Engineer: The target is a short-chain dehydrogenase from Burkholderia.

Target sequence: MNDQSPVWFISGASSGLGRALADAVLERGRRAVVTARRPDSLSDLTGRYGERALASPLDVTDPASIASAVEQARSRFGAIDVLVNGAGCGYLAAI

Starting binder: DEEIVQINIVVIRRDDDENDEETIKKIEEIIEIMLEVLGLDEEDLSKRAEYFKFEIEIGDGDLELVMITFRIPKDILKKFLQ

A model of the two together, with the target as the first chain:
Amino acid sequence: MNDQSPVWFISGASSGLGRALADAVLERGRRAVVTARRPDSLSDLTGRYGERALASPLDVTDPASIASAVEQARSRFGAIDVLVNGAGCGYLAAI
Amino acid sequence: DEEIVQINIVVIRRDDDENDEETIKKIEEIIEIMLEVLGLDEEDLSKRAEYFKFEIEIGDGDLELVMITFRIPKDILKKFLQ
């Protein structure tokens, strides 16, 4: 299994540049945690890319929400290699 | 006037992956993906260094953090908002 690929964690993945980055990352065969306040908006990504995409709710202003999303990412993929941060630096500290 | 969107991308270097070459490969892939998504090539990057640039910072702590900050003109991003 070629499961050595980097794991991306992408905030704001439901639309805009964050969505475009998520699509590009997943198309390259990488694994990604895709996040949004409303994870229902991410169901097409998880349907398209299957087990390589994990949809998690994330509120970047809430440390508990950040810690939960990070823990889910580590539980599913074992690590986080790349963080796309469109919000403040607060969730960097939770990693 | 001219608006800039700032995106931070952080590379987390794993403790057991001490090879700098592996970290550099992650940085190169991030830049490549960003250029692909924006529809830019290396020539565009050179011409637009004043507007489109990135900075690489290495943080202190238990995890070695490399932060890549992209400053992207709003005009470039309008392609995604159609």

Analyst: Every structure and outcome here is a computed prediction, untested by experiment.

Engineer: Should I expect the binder mutations I7→L + P73→R to leave binding intact, or change it?

Analyst: Change it, for the better, by prediction. On the binder's first strand, I7 rests against target L17, whereas leucine brushes several residues, including L17, L21 and V84. Position 73 makes no lasting contact either way, so the gain has no clear source. Both mutations carry forward.

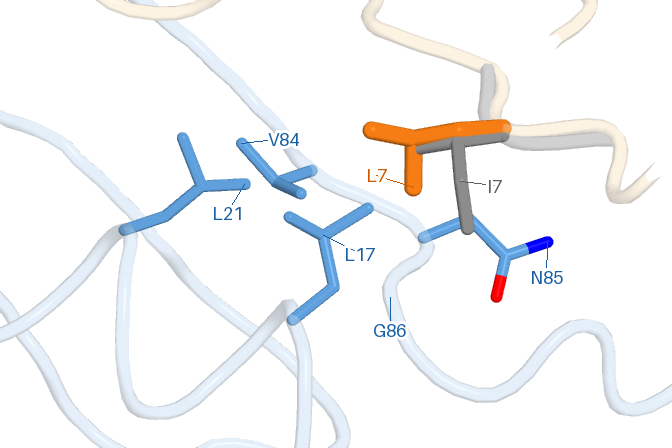
I7→L near target L17, L21 and V84, with the old side chain gray, the new orange and target residues blue. In every panel, a dashed line is a polar contact in that particular model; the text counts only contacts that most of the models share.

Engineer: Would R14→H + E29→P + I33→F + I72→L hurt how this binder sticks?

Analyst: Yes, it's predicted to hurt, and the binder shifts. H14 trades a salt bridge with target D81 for a hydrogen bond, F33 touches more of the target, and L72 loses a faint contact. Proline removes E29's salt bridges to target R28 and R30 and may distort the binder's first helix.

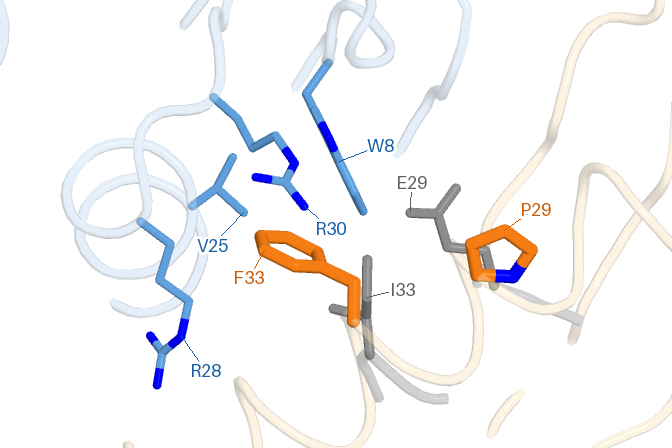
I33→F and E29→P near target W8, V25, R28 and R30, with the old binder overlaid on the new pose.

Engineer: Does V10→I + I12→R + M34→V + F80→A help or hurt?

Analyst: Neither, in the prediction. I10 additionally reaches target A93, while V34 only grazes target L21 and A80 lets go of the target. R12 loses its side-chain packing but keeps the backbone hydrogen bond to target D81, which may matter more.

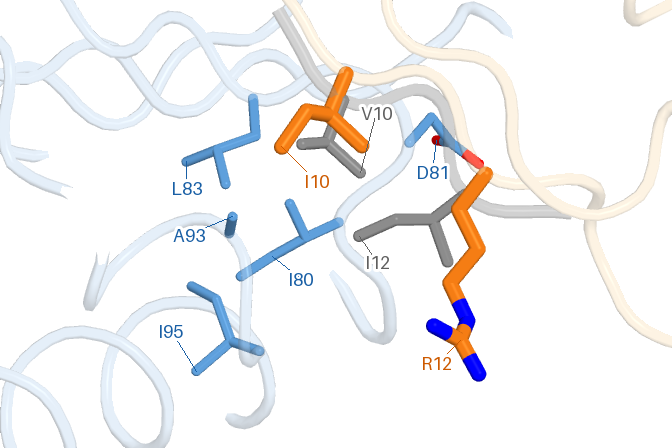
V10→I and I12→R near target I80, D81, L83 and A93.

Engineer: Verdict on V10→L + R14→V + K26→Y + F80→H?

Analyst: Predicted neutral. L10 holds target L83 as valine does, and H80 keeps only a faint contact. Positions 14 and 26 both lose salt bridges to target D81, though Y26 still lies against it. Those charge pairs seem dispensable here.

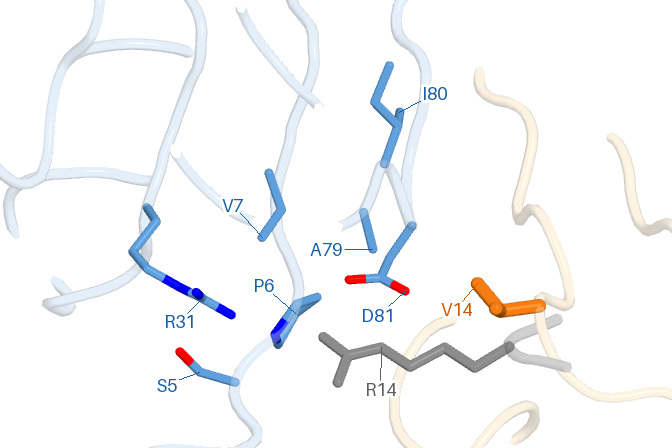
R14→V near target R31, A79 and D81.

Engineer: Should I expect I12→V + R14→V to change binding?

Analyst: Yes, for the worse, as modelled. V12 keeps its backbone bond but stops packing against target I80 and D81, and V14 forms no salt bridge. Earlier mutants tolerate each loss separately, so perhaps the combination is what costs.

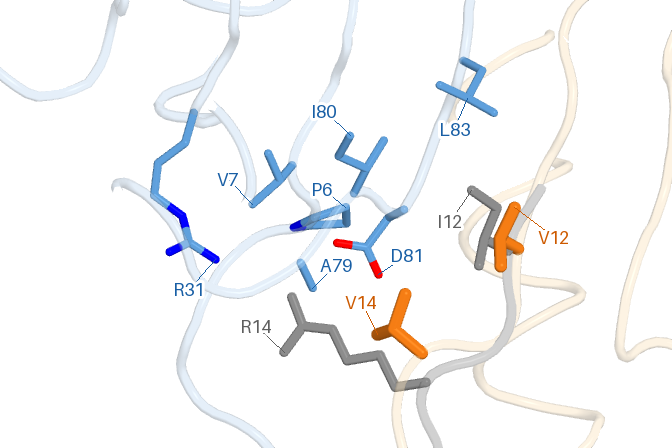
R14→V and I12→V near target A79, I80 and D81.

Engineer: Would I12→K + R14→K + I72→Q + F80→A weaken binding?

Analyst: Yes, it's predicted to hurt badly, with no reliable placement of the binder. Contacts from I12 and R14 to target D81 are at stake, and polar glutamine at 72 might disturb the binder's core, but no cause is isolated.

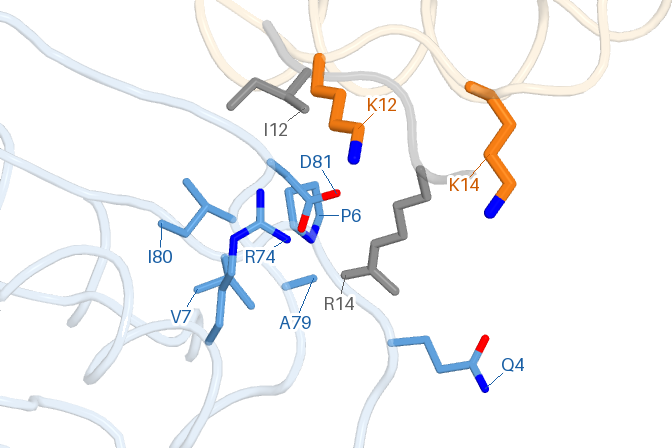
R14→K and I12→K near target I80 and D81, with the mutant overlaid on the earlier pose.

Engineer: Does R14→K + F80→Y help or hurt?

Analyst: Neither, computationally. K14 just skims target D81, and tyrosine preserves the aromatic packing on target G16, L17 and A20. R14→K alone therefore seems unlikely to explain the previous result.

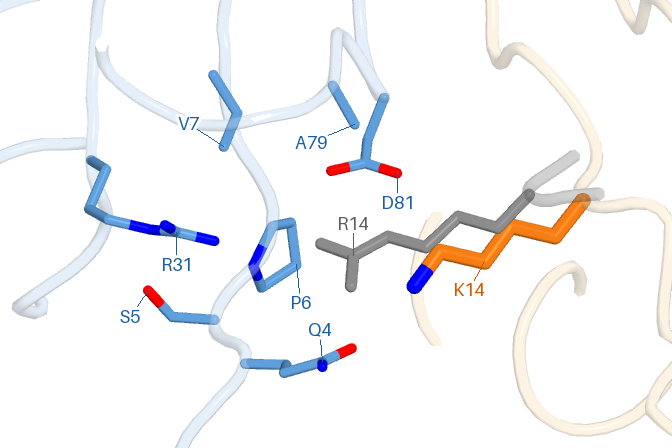
R14→K near target R31, A79 and D81.

Engineer: Verdict on I12→L + F80→H?

Analyst: Neutral, by prediction. Leucine, similarly sized and hydrophobic, reproduces isoleucine's contacts with target I80 and D81. H80 loses contact, while binder L7 and L81 settle against target L17, possibly compensating.

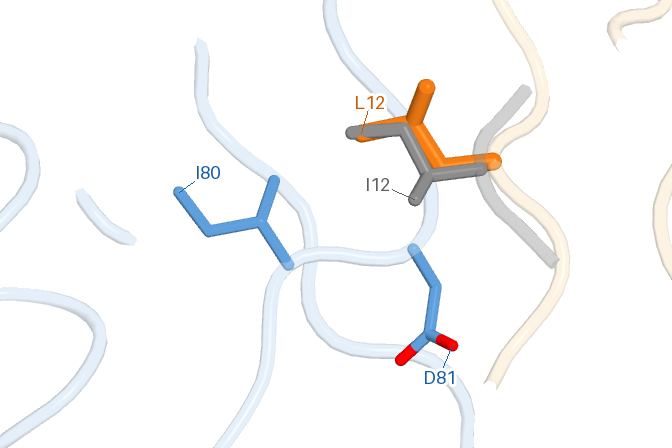
I12→L beside target I80 and D81.

Engineer: Should I expect I9→Q + I12→L + K26→R + I33→F to leave binding intact?

Analyst: No, predicted binding is far worse, and no dependable pose emerges. I12→L is tolerated elsewhere and K26→R keeps the charge. Likelier suspects are polar glutamine replacing I9 against hydrophobic target V84, and bulky phenylalanine replacing I33 beside target W8.

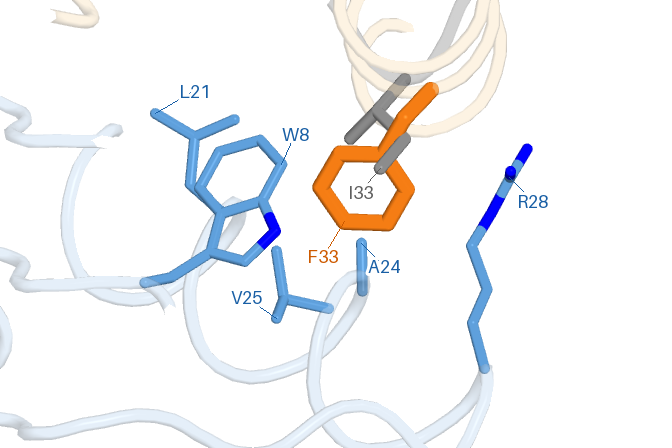
I33→F near target W8, V25 and R28, with the mutant overlaid on the earlier pose.

Engineer: Would I12→P + R14→A + E29→M + F80→Y hurt?

Analyst: Yes, the predicted loss is large. Proline has no amide hydrogen, and position 12's backbone bond to target D81 disappears. M29 swaps its salt bridges for packing on target P6 and W8, while A14 and Y80 lose contact. Both the broken strand pairing and the lost charges could contribute.

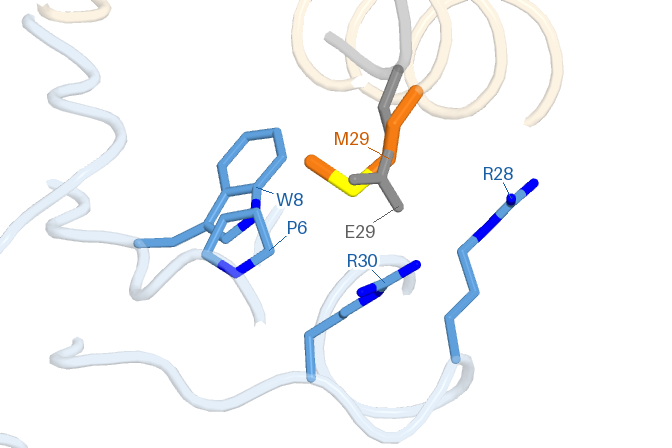
E29→M near target P6, W8, R28 and R30.

Engineer: Does I9→D + K26→L + I30→L + L38→W help or hurt?

Analyst: Hurts greatly, in the model. The strand slips register: positions 9 and 11 now bond to the target backbone in place of 8, 10 and 12. Plausibly, charged aspartate cannot take isoleucine's place against target V84. L26 also loses target D81 and L30 loses target V82, though W38 leans more on target L17.

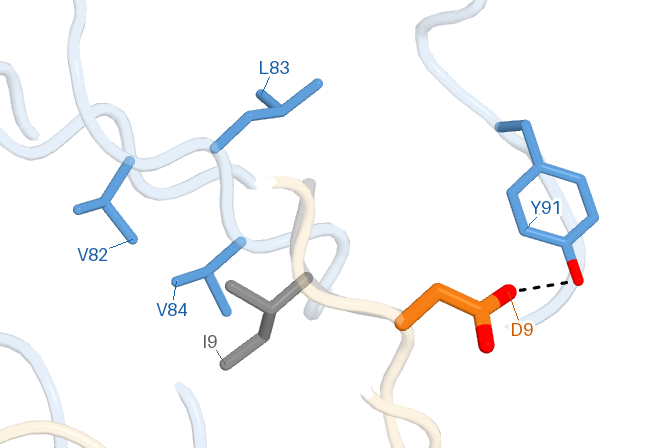
I9→D near target V82, L83 and V84.

Engineer: Verdict on D1→S + V10→H + I33→V + I76→F?

Analyst: Predicted beneficial. H10 keeps the backbone bond and packing with target L83. V33 retains target W8 and R28 and adds V25, so a compact side chain may fit well, although no mutant tests it alone. Positions 1 and 76 stay off the interface. This becomes the best design so far.

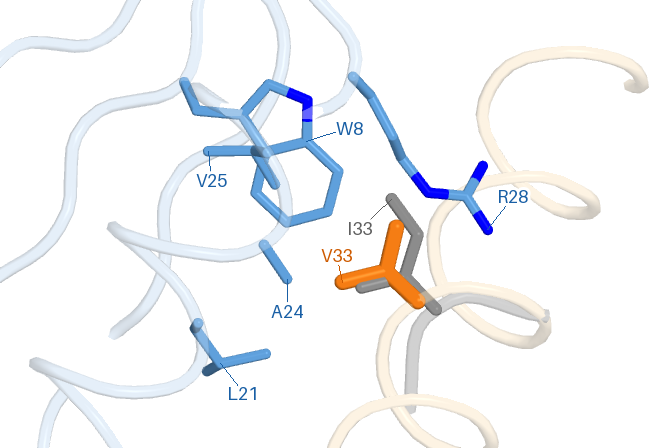
I33→V near target W8, V25 and R28.

Engineer: Should I expect I12→Y + E36→R to change binding?

Analyst: It should stay about intact. Y12 adds packing on target L83 and a hydrogen bond to target A93's backbone, while R36 forfeits the salt bridge to target R28. These may cancel, and neither is kept.

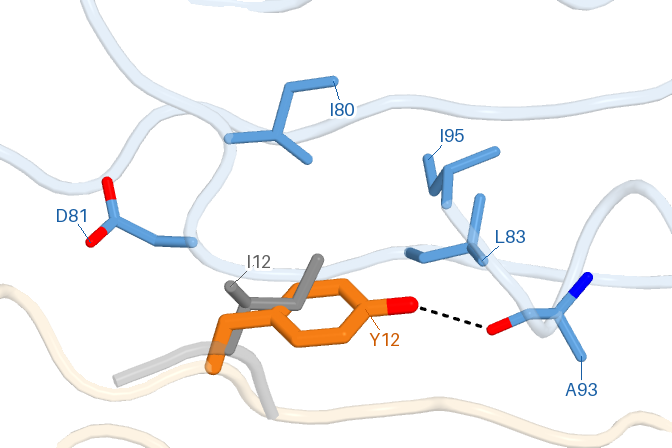
I12→Y near target I80, D81, L83 and A93.

Engineer: Would E29→K + M34→Q + V37→A + L81→Y hurt?

Analyst: Yes, severely, by prediction, leaving no trustworthy pose. Lysine puts positive charge where glutamate pairs with target R28 and R30. Q34 is more polar and A37 smaller, both where the helix covers target L21, and Y81 adds bulk near target G16. Any could contribute.

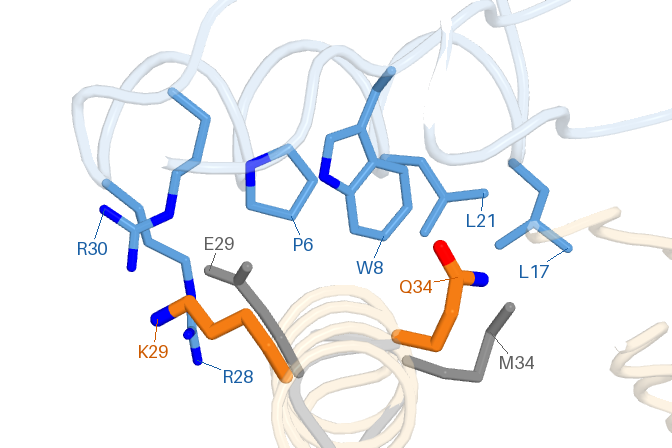
E29→K and M34→Q near target L21, R28 and R30, with the mutant overlaid on the earlier pose.

Engineer: Does S46→P + I58→K + E64→D + F80→A help or hurt?

Analyst: Helps, the prediction says. None of these positions, 80 included, steadily touches the target in the best design so far, and afterwards only D64 grazes target L92. Binder L63 gains packing on target I95, and I12 on target L83, so the benefit may be indirect. All four carry forward.

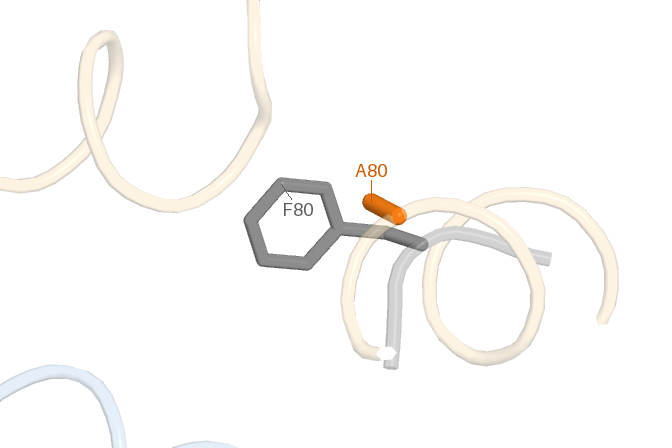
F80→A, with no target residue close enough to draw.

Engineer: Verdict on V33→A + V37→N?

Analyst: Predicted strongly detrimental, with a shifted pose. A33 keeps target R28 but loses W8 and V25. N37 leaves target A20 and L21 to hydrogen-bond with target E27. The helix probably needs hydrophobic bulk to stay seated.

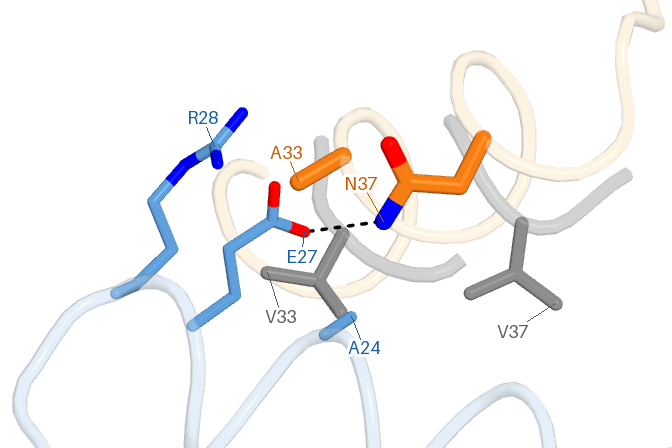
V33→A and V37→N near target A24, E27 and R28, with the old binder overlaid on the new pose.

Engineer: Which design is best overall?

Analyst: The one completed by S46→P + I58→K + E64→D + F80→A. Its interface is confidently modelled, and its predicted binding is far better than the starting binder's.

Final binder: SEEIVQLNIHVIRRDDDENDEETIKKIEEIIEVMLEVLGLDEEDLPKRAEYFKFEIEKGDGDLDLVMITFRIRKDFLKKALQ

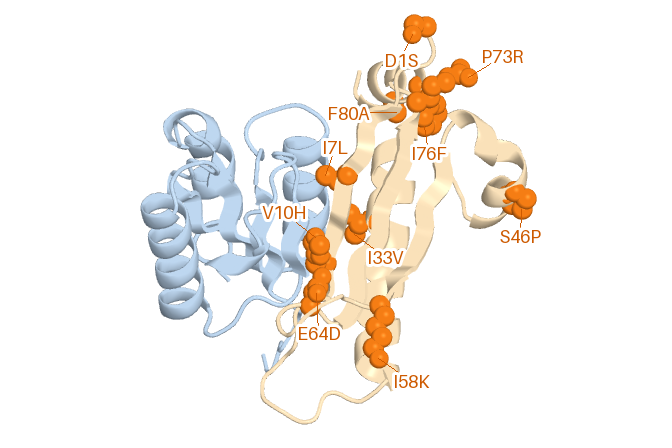
The final complex, with the target pale blue, the binder pale orange and side chains changed from the start as orange spheres.

Engineer: What does this target want from a binder?

Analyst: The predictions favor a strand whose positions 8, 10 and 12 pair with the backbone of target N85, L83 and D81, with hydrophobic L7 and I9 against target V84. Beside it, they favor a helix whose hydrophobic I30, V33, M34 and V37 cover the patch around target W8 and L21, edged by glutamates, especially E29, facing target R28 and R30. Positions 10, 14 and 80 accept varied side chains, as does 12 within limits.

Judging mostly from combined mutations, they disfavor polar or charged residues at 9, proline at 12 or 29, losing the acid at 29, phenylalanine or alanine at 33, and small or polar replacements at 37.